# Changing an antibody Fv against an Oscillospiraceae Hpt domain-containing protein

Target, an Hpt domain-containing protein from Oscillospiraceae: MDRKRLAAGGIDYDSGAARCGSESLYESLLSQYGSCVASPEAIRSLWEAADYEQLKMVVHNLKGTSGNLSIQTVFRLSARAMELLRAQDYTALSQVIPDLEQAQAAALSAIGG

Starting Fv, numbered sequentially along each chain: VH: EVQLVESGGGLIQPGGSLRLSCAASGLILSDYYMSWVRQAPGKGLEWVSVIGTSGRTRYADSVKGRFTISRDNSKNTLYLQMNSLRAEDTAVYYCARTRGALLSWGQGTLVTVSS VL: DIQMTQSPSSLSASVGDRVTITCQASQDIYIYLNWYQQKPGKAPKLLIYDASKLVTGVPSRFSGSGSGTDFTFTISSLQPEDIATYYCQQDFETPLTFGQGTRLEIK

The predicted pose of the binder on its target:
Amino acid sequence: MDRKRLAAGGIDYDSGAARCGSESLYESLLSQYGSCVASPEAIRSLWEAADYEQLKMVVHNLKGTSGNLSIQTVFRLSARAMELLRAQDYTALSQVIPDLEQAQAAALSAIGG
Amino acid sequence: EVQLVESGGGLIQPGGSLRLSCAASGLILSDYYMSWVRQAPGKGLEWVSVIGTSGRTRYADSVKGRFTISRDNSKNTLYLQMNSLRAEDTAVYYCARTRGALLSWGQGTLVTVSS
Amino acid sequence: DIQMTQSPSSLSASVGDRVTITCQASQDIYIYLNWYQQKPGKAPKLLIYDASKLVTGVPSRFSGSGSGTDFTFTISSLQPEDIATYYCQQDFETPLTFGQGTRLEIK
């Protein structure tokens, strides 16, 4: 995988590979990321439907998975989104969701390309 | 069990060079991420460098361009080549197996950089 | 770079006391914080990884907690052999960074 492309997608290769103990294992797990987490479109759909309970479950999974794989931009935004969901601050959340969608799309594109 | 033994430390003048060795037993070095960590006398811990399973390396900014981490898999030995040494490099140098956390440590070797 | 700040820098306590050391990260590091014990003249020893997971063979009086930016290390009942300097360290991103250490002494 191209490490500069991954960095542009918000992925810190060095920290993720070190925690996995193997570059090949880490790259294998990265290649599976898209099948383990919600798509940007799914996040948008849940937000537009005001399905905050399902959105909370999806964002919780996204935060955990992105944190484990050092997908740092998605991690920071999903952590913020999770705080706002727990606080029921949907006005502030409306500012974070577009950024989260964009970060998730960028991460998936960087892994896929 | 697992043992990491550092050697090659000593007294050197500023601008000099030293090569540290870390001989491993009880593990195959090429299967693991390995780090050098240093500790100046009476001070805290500072990460120096890491080498990954593919041979990819990273360095702290304070040593980048002067230090080189390497590994000889046939000898199961990790190295730290230290060039252009400065007084600030005076420390006990440890090698350690890492998965981010530093799981197994050697006993350390002292490097003193002094006129 | 992520800066790690430990409190206190030094601490005196009696045998049997509950001892607490805190570590604060300059940015969110999820759970990727580790705790080390270093006795005088010895290499550091990993006690706790991933904020709260105790290394096999480490006594159960040691524990860790926290996530995000604020982490706590606890010795539930201080023993004489616990005299050491304790360090926190993050492995969320490179470069790996350590707290400045907390020197623990027995009264």

All structures and effects here are computed rather than measured, and come from comparing predicted interfaces.

## 1. Light-chain Y30->N

Y30->N is predicted to be deleterious. In CDR-L1, the tyrosine rests against target G64, G67 and F75, while asparagine reaches only F75. Glycines leave a helix surface exposed, and a short polar side chain probably covers it less well than a ring.

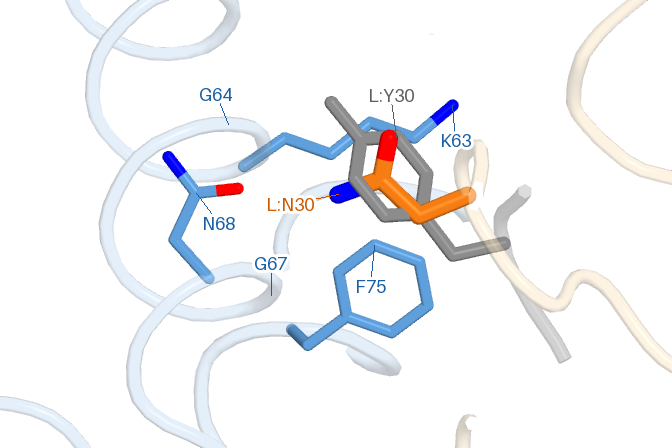
Light-chain Y30->N near target G64, G67 and F75, with the old side chain gray, the new one orange and target residues blue. Here and below, any dashes link polar atoms that lie close in one sampled model; a bond that most other predictions lack is treated as absent in the text.

## 2. Heavy-chain R56->N / light-chain F92->H

With R56->N / F92->H, predicted affinity falls. In CDR-H2, asparagine escapes the like charge of target R3 and hydrogen-bonds to R3 and D14, but gives up the D14 salt bridge. In CDR-L3, histidine stays against target F75 and adds a backbone hydrogen bond to R19, but stops packing against Q72. Either change could be responsible.

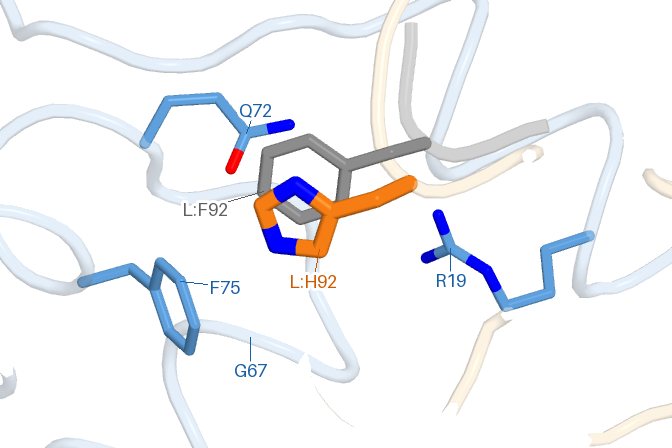
Light-chain F92->H with target R19, Q72 and F75.

## 3. Light-chain D91->E

D91->E ranks lower than the parent sequence. This CDR-L3 residue keeps its charge and its backbone hydrogen bond to target R19, and the longer side chain adds packing against R19. The contacts do not explain the loss.

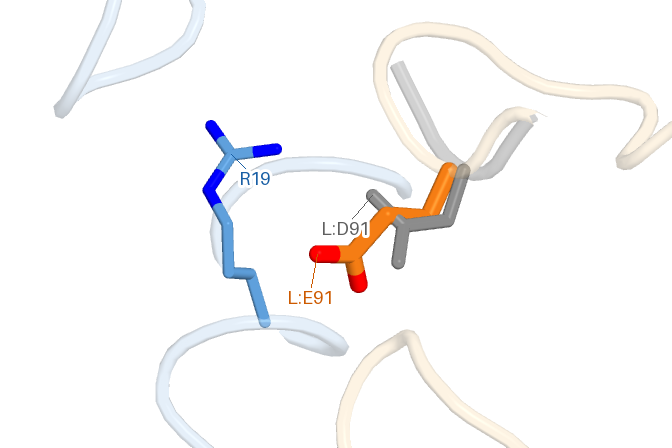
Light-chain D91->E beside target R19.

## 4. Light-chain Y30->F

Y30->F gives a predicted gain and joins the parent sequence. The ring still covers target G67 and F75, and here touches N68 instead of G64. Tyrosine made no hydrogen bond to the target, so the site likely suits a ring without a polar hydroxyl.

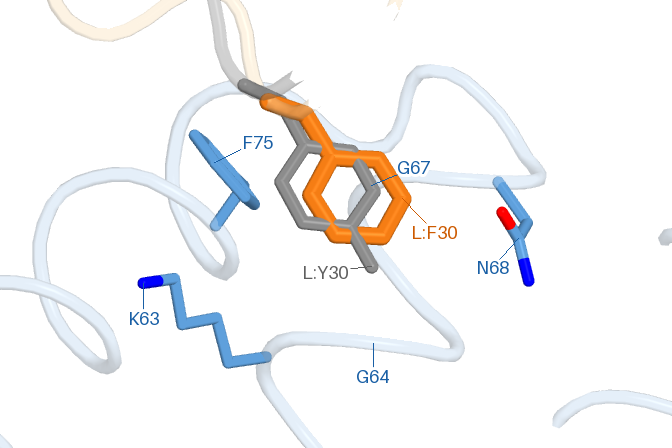
Light-chain Y30->F with target G64, G67, N68 and F75.

## 5. Light-chain T94->S

The modelled interaction gets stronger with T94->S, which is carried forward. Threonine at this CDR-L3 position hydrogen-bonds to target D12 only through its backbone. Serine keeps that bond and uses its side chain to engage D12 and the backbone of S15. Dropping the methyl group may free the hydroxyl to turn toward these partners.

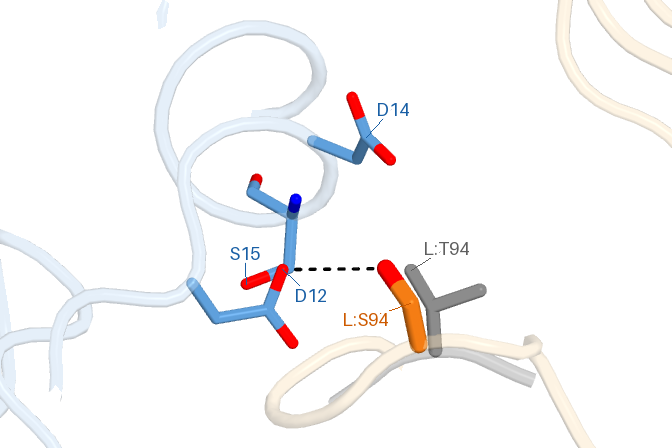
Light-chain T94->S next to target D12 and S15.

## 6. Light-chain Y32->F

Y32->F is a predicted loss. The CDR-L1 ring still lies against target R19 and N68, but the hydrogen bond to N68 disappears. Unlike the hydroxyl at light-chain position 30, this one has a partner, which probably makes it worth keeping.

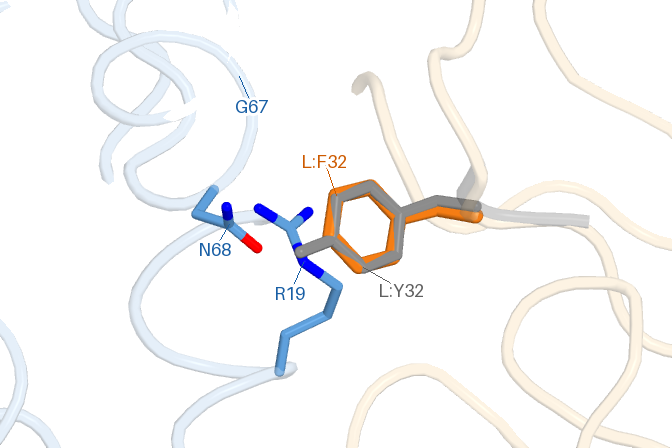
Light-chain Y32->F with target R19 and N68.

## 7. Heavy-chain Y33->R

Predicted affinity falls sharply with Y33->R. In the current parent sequence, this CDR-H1 tyrosine covers target A17, A18 and G21 and hydrogen-bonds to E23. Arginine touches only A18 and forms no salt bridge with E23. A flexible, charged side chain seems a poor match for this patch of small nonpolar residues.

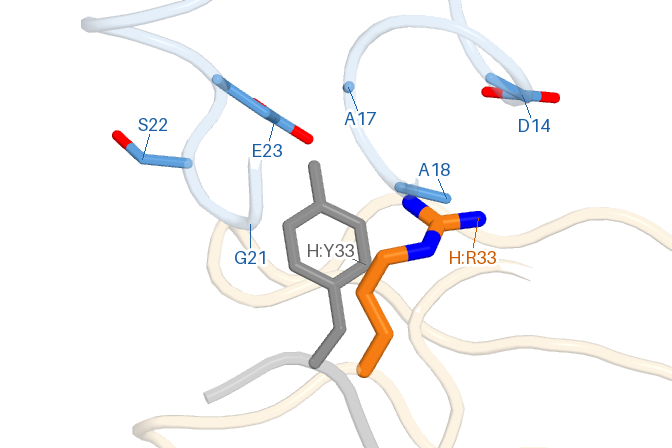
Heavy-chain Y33->R with target A17, A18, G21 and E23.

## 8. Light-chain Y32->H

Y32->H ranks lower. Histidine remains against target R19 and hydrogen-bonds to the backbone of G67, but loses both the packing and the hydrogen bond with N68. Light-chain Q27 and D28 also let go of target R76. The new bond apparently cannot replace what tyrosine provides.

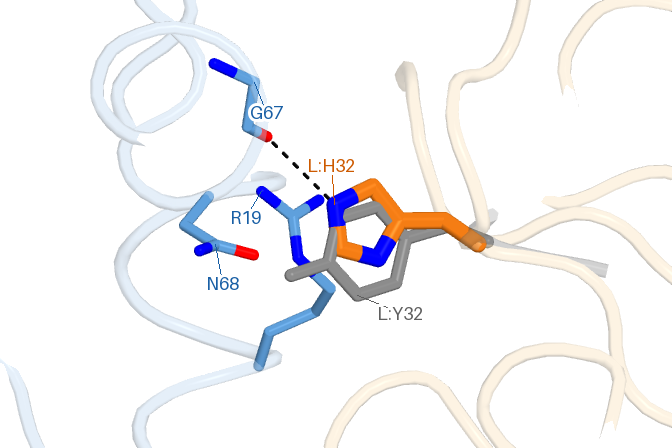
Light-chain Y32->H among target R19, G67 and N68.

## 9. Light-chain F92->Y

F92->Y is predicted to be strongly deleterious. The ring keeps target Q72 and F75 but leaves G67, and the residue's backbone hydrogen bonds switch from S15 and Q72 to R19. Light-chain contacts with target R76 are lost too. The extra hydroxyl may not fit, forcing CDR-L3 to settle differently.

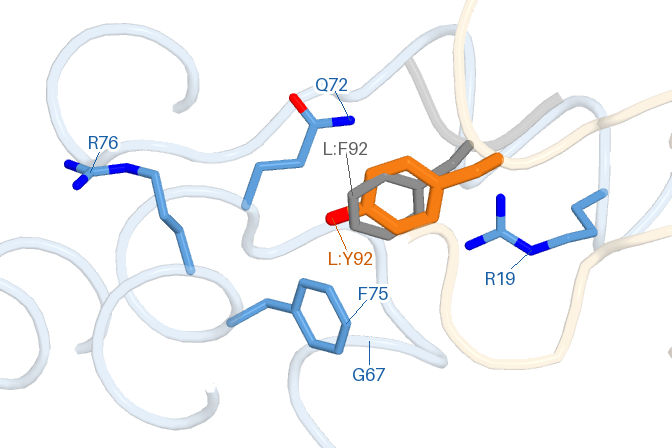
Light-chain F92->Y with target R19, G67, Q72 and F75.

## 10. Light-chain D91->Q

With D91->Q, the modelled interaction gets weaker. Glutamine contacts target R19 just as aspartate now does, but heavy-chain R99 loses its bond to the target C20 backbone, and light-chain S94 its bond to the S15 backbone. Since glutamate also ranks lower, added length is a likelier common cause than lost charge.

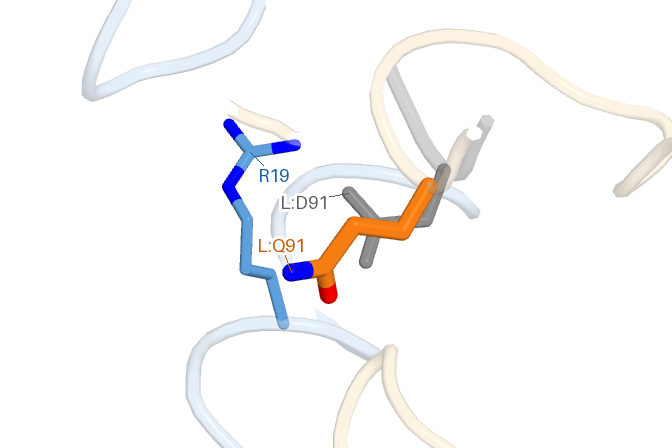
Light-chain D91->Q beside target R19.

## 11. Light-chain S94->K

S94->K brings a large predicted loss. Lysine hydrogen-bonds to target S15 but gives up serine's bonds to D12 and the S15 backbone. Salt bridges appear elsewhere, from light-chain D28 to target K63 and light-chain D91 to target R19, while some heavy-chain contacts drop away. The site appears to need a compact side chain, even with acidic D12 nearby.

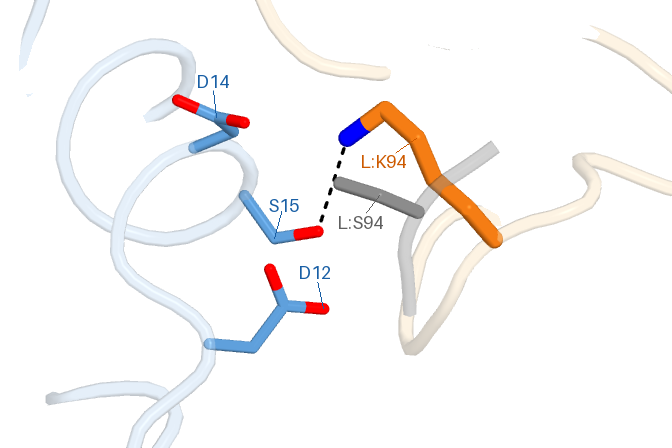
Light-chain S94->K next to target D12 and S15.

## 12. Light-chain D28->W

D28->W ranks far lower. The CDR-L1 aspartate sits against target F75, with a backbone hydrogen bond to R76. With tryptophan, the prediction finds no reliable binding arrangement, so there are no new contacts to interpret. Excess bulk is only a guess at the cause.

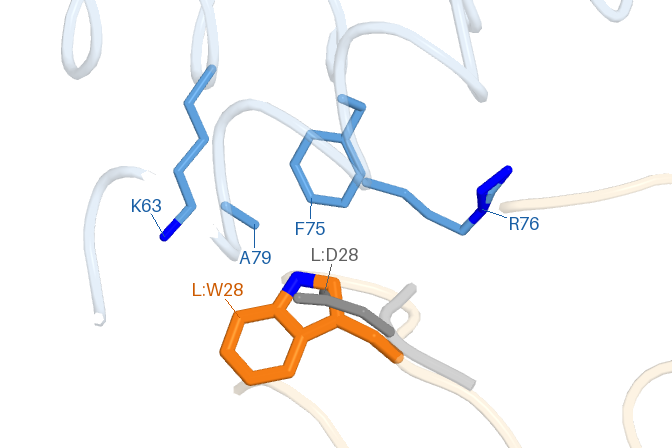
Light-chain D28->W near target F75 and R76.

## 13. Light-chain F30->D

For F30->D, predicted affinity drops steeply. Aspartate forms a salt bridge with target K63 and still touches F75, but leaves G64 and G67, which phenylalanine covers in the parent sequence. As with asparagine, losing the ring over these glycines is the likely cost, and the salt bridge does not offset it.

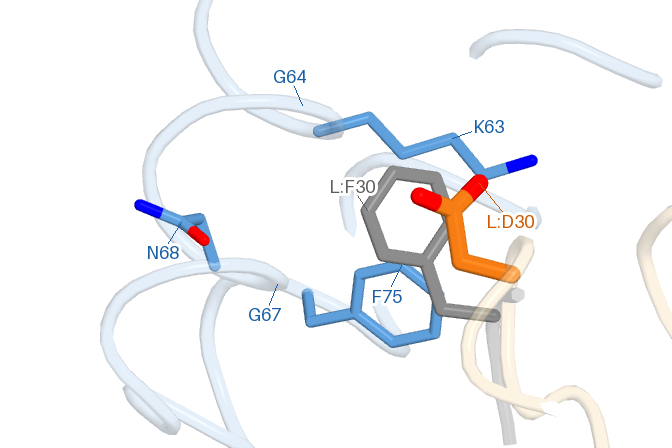
Light-chain F30->D with target K63, G64, G67 and F75.

## 14. Light-chain Y32->L

Y32->L is predicted to be deleterious. Leucine packs against target R19 but makes no contact with N68. Phenylalanine, histidine and leucine all lack the N68 hydrogen bond, which suggests that it is what sets tyrosine apart.

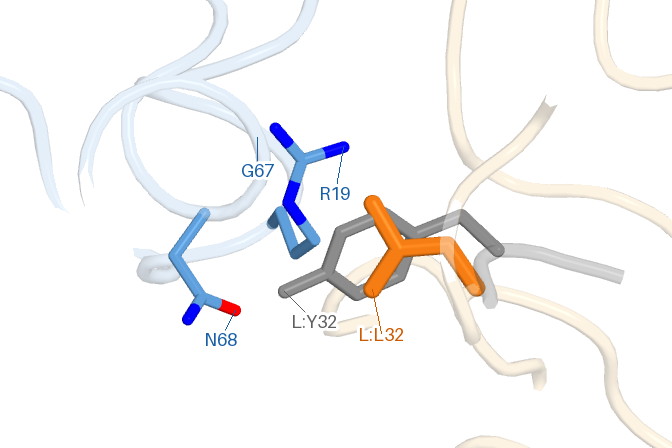
Light-chain Y32->L with target R19 and N68.

## 15. Heavy-chain Y33->F / light-chain E93->S

Y33->F / E93->S is predicted to be beneficial, and both changes enter the parent sequence. Phenylalanine gives up the hydrogen bond to target E23 but extends its packing from A17, A18 and G21 to S22 and E23. Heavy-chain T53 now hydrogen-bonds to E23, and heavy-chain S54 packs against it.

In CDR-L3, serine trades packing against target Q72 and a salt bridge with R76 for a hydrogen bond to Q72. Neither change is tested alone, so the gain belongs to the pair.

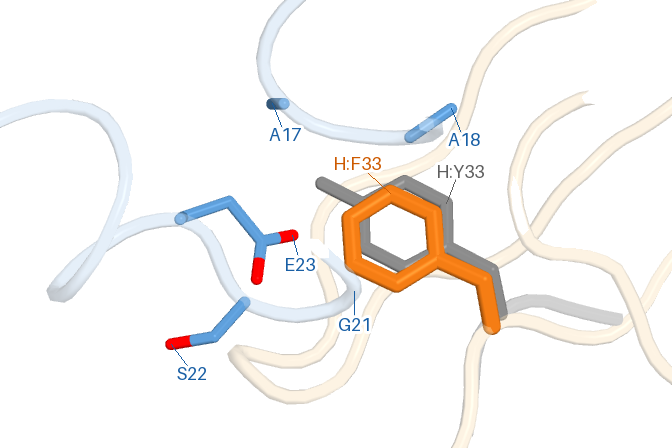
Heavy-chain Y33->F with target A17, A18, G21, S22 and E23.

## 16. Heavy-chain R99->K / light-chain F30->D

R99->K / F30->D weakens the modelled interaction. In CDR-H3, arginine hydrogen-bonds to the backbone of target R19 and C20, whereas lysine merely rests against C20. The light-chain aspartate again leaves target G67 and keeps F75. F30->D is already a predicted loss by itself, so the effect of R99->K remains uncertain.

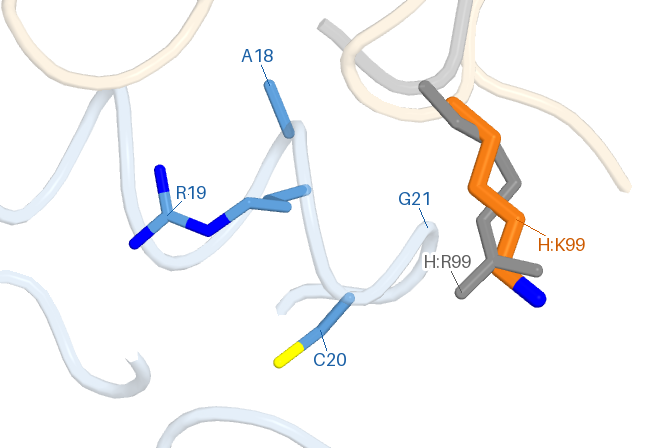
Heavy-chain R99->K near target R19 and C20.

## The best design and what the target favors

Variant 15 is the best overall and ranks far above the start, with a confidently predicted interface. It carries heavy-chain Y33->F and light-chain Y30->F / E93->S / T94->S.

Final sequence: VH: EVQLVESGGGLIQPGGSLRLSCAASGLILSDYFMSWVRQAPGKGLEWVSVIGTSGRTRYADSVKGRFTISRDNSKNTLYLQMNSLRAEDTAVYYCARTRGALLSWGQGTLVTVSS VL: DIQMTQSPSSLSASVGDRVTITCQASQDIFIYLNWYQQKPGKAPKLLIYDASKLVTGVPSRFSGSGSGTDFTFTISSLQPEDIATYYCQQDFSSPLTFGQGTRLEIK

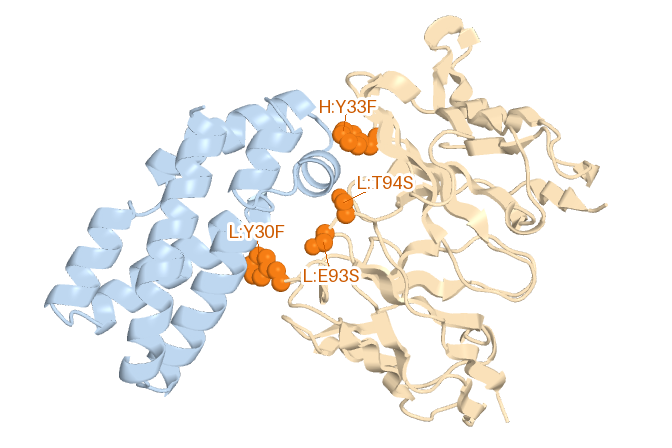
The final complex, with the target pale blue, the binder pale orange and side chains that differ from the start as orange spheres.

The predictions favor aromatic rings over the target's small helix residues: light-chain F30 and F92 around target G67 and F75, and a ring at heavy-chain position 33 over target A17, A18 and G21.

They also favor hydroxyls that have partners, namely light-chain Y32 for target N68 and compact light-chain S94 for target D12 and S15. Light-chain S93 bonds to target Q72, though its support comes only from a paired change. Heavy-chain T53 and S54 hold target E23, heavy-chain R58 pairs with target D14, and heavy-chain R99 bonds to the target backbone at R19 and C20, but none of these is tested alone.

The models argue against lengthening light-chain D91, adding a hydroxyl to light-chain F92, or placing tryptophan at light-chain position 28 or lysine at 94. Above all, they disfavor trading a well-seated ring for a charged side chain, even when a salt bridge forms.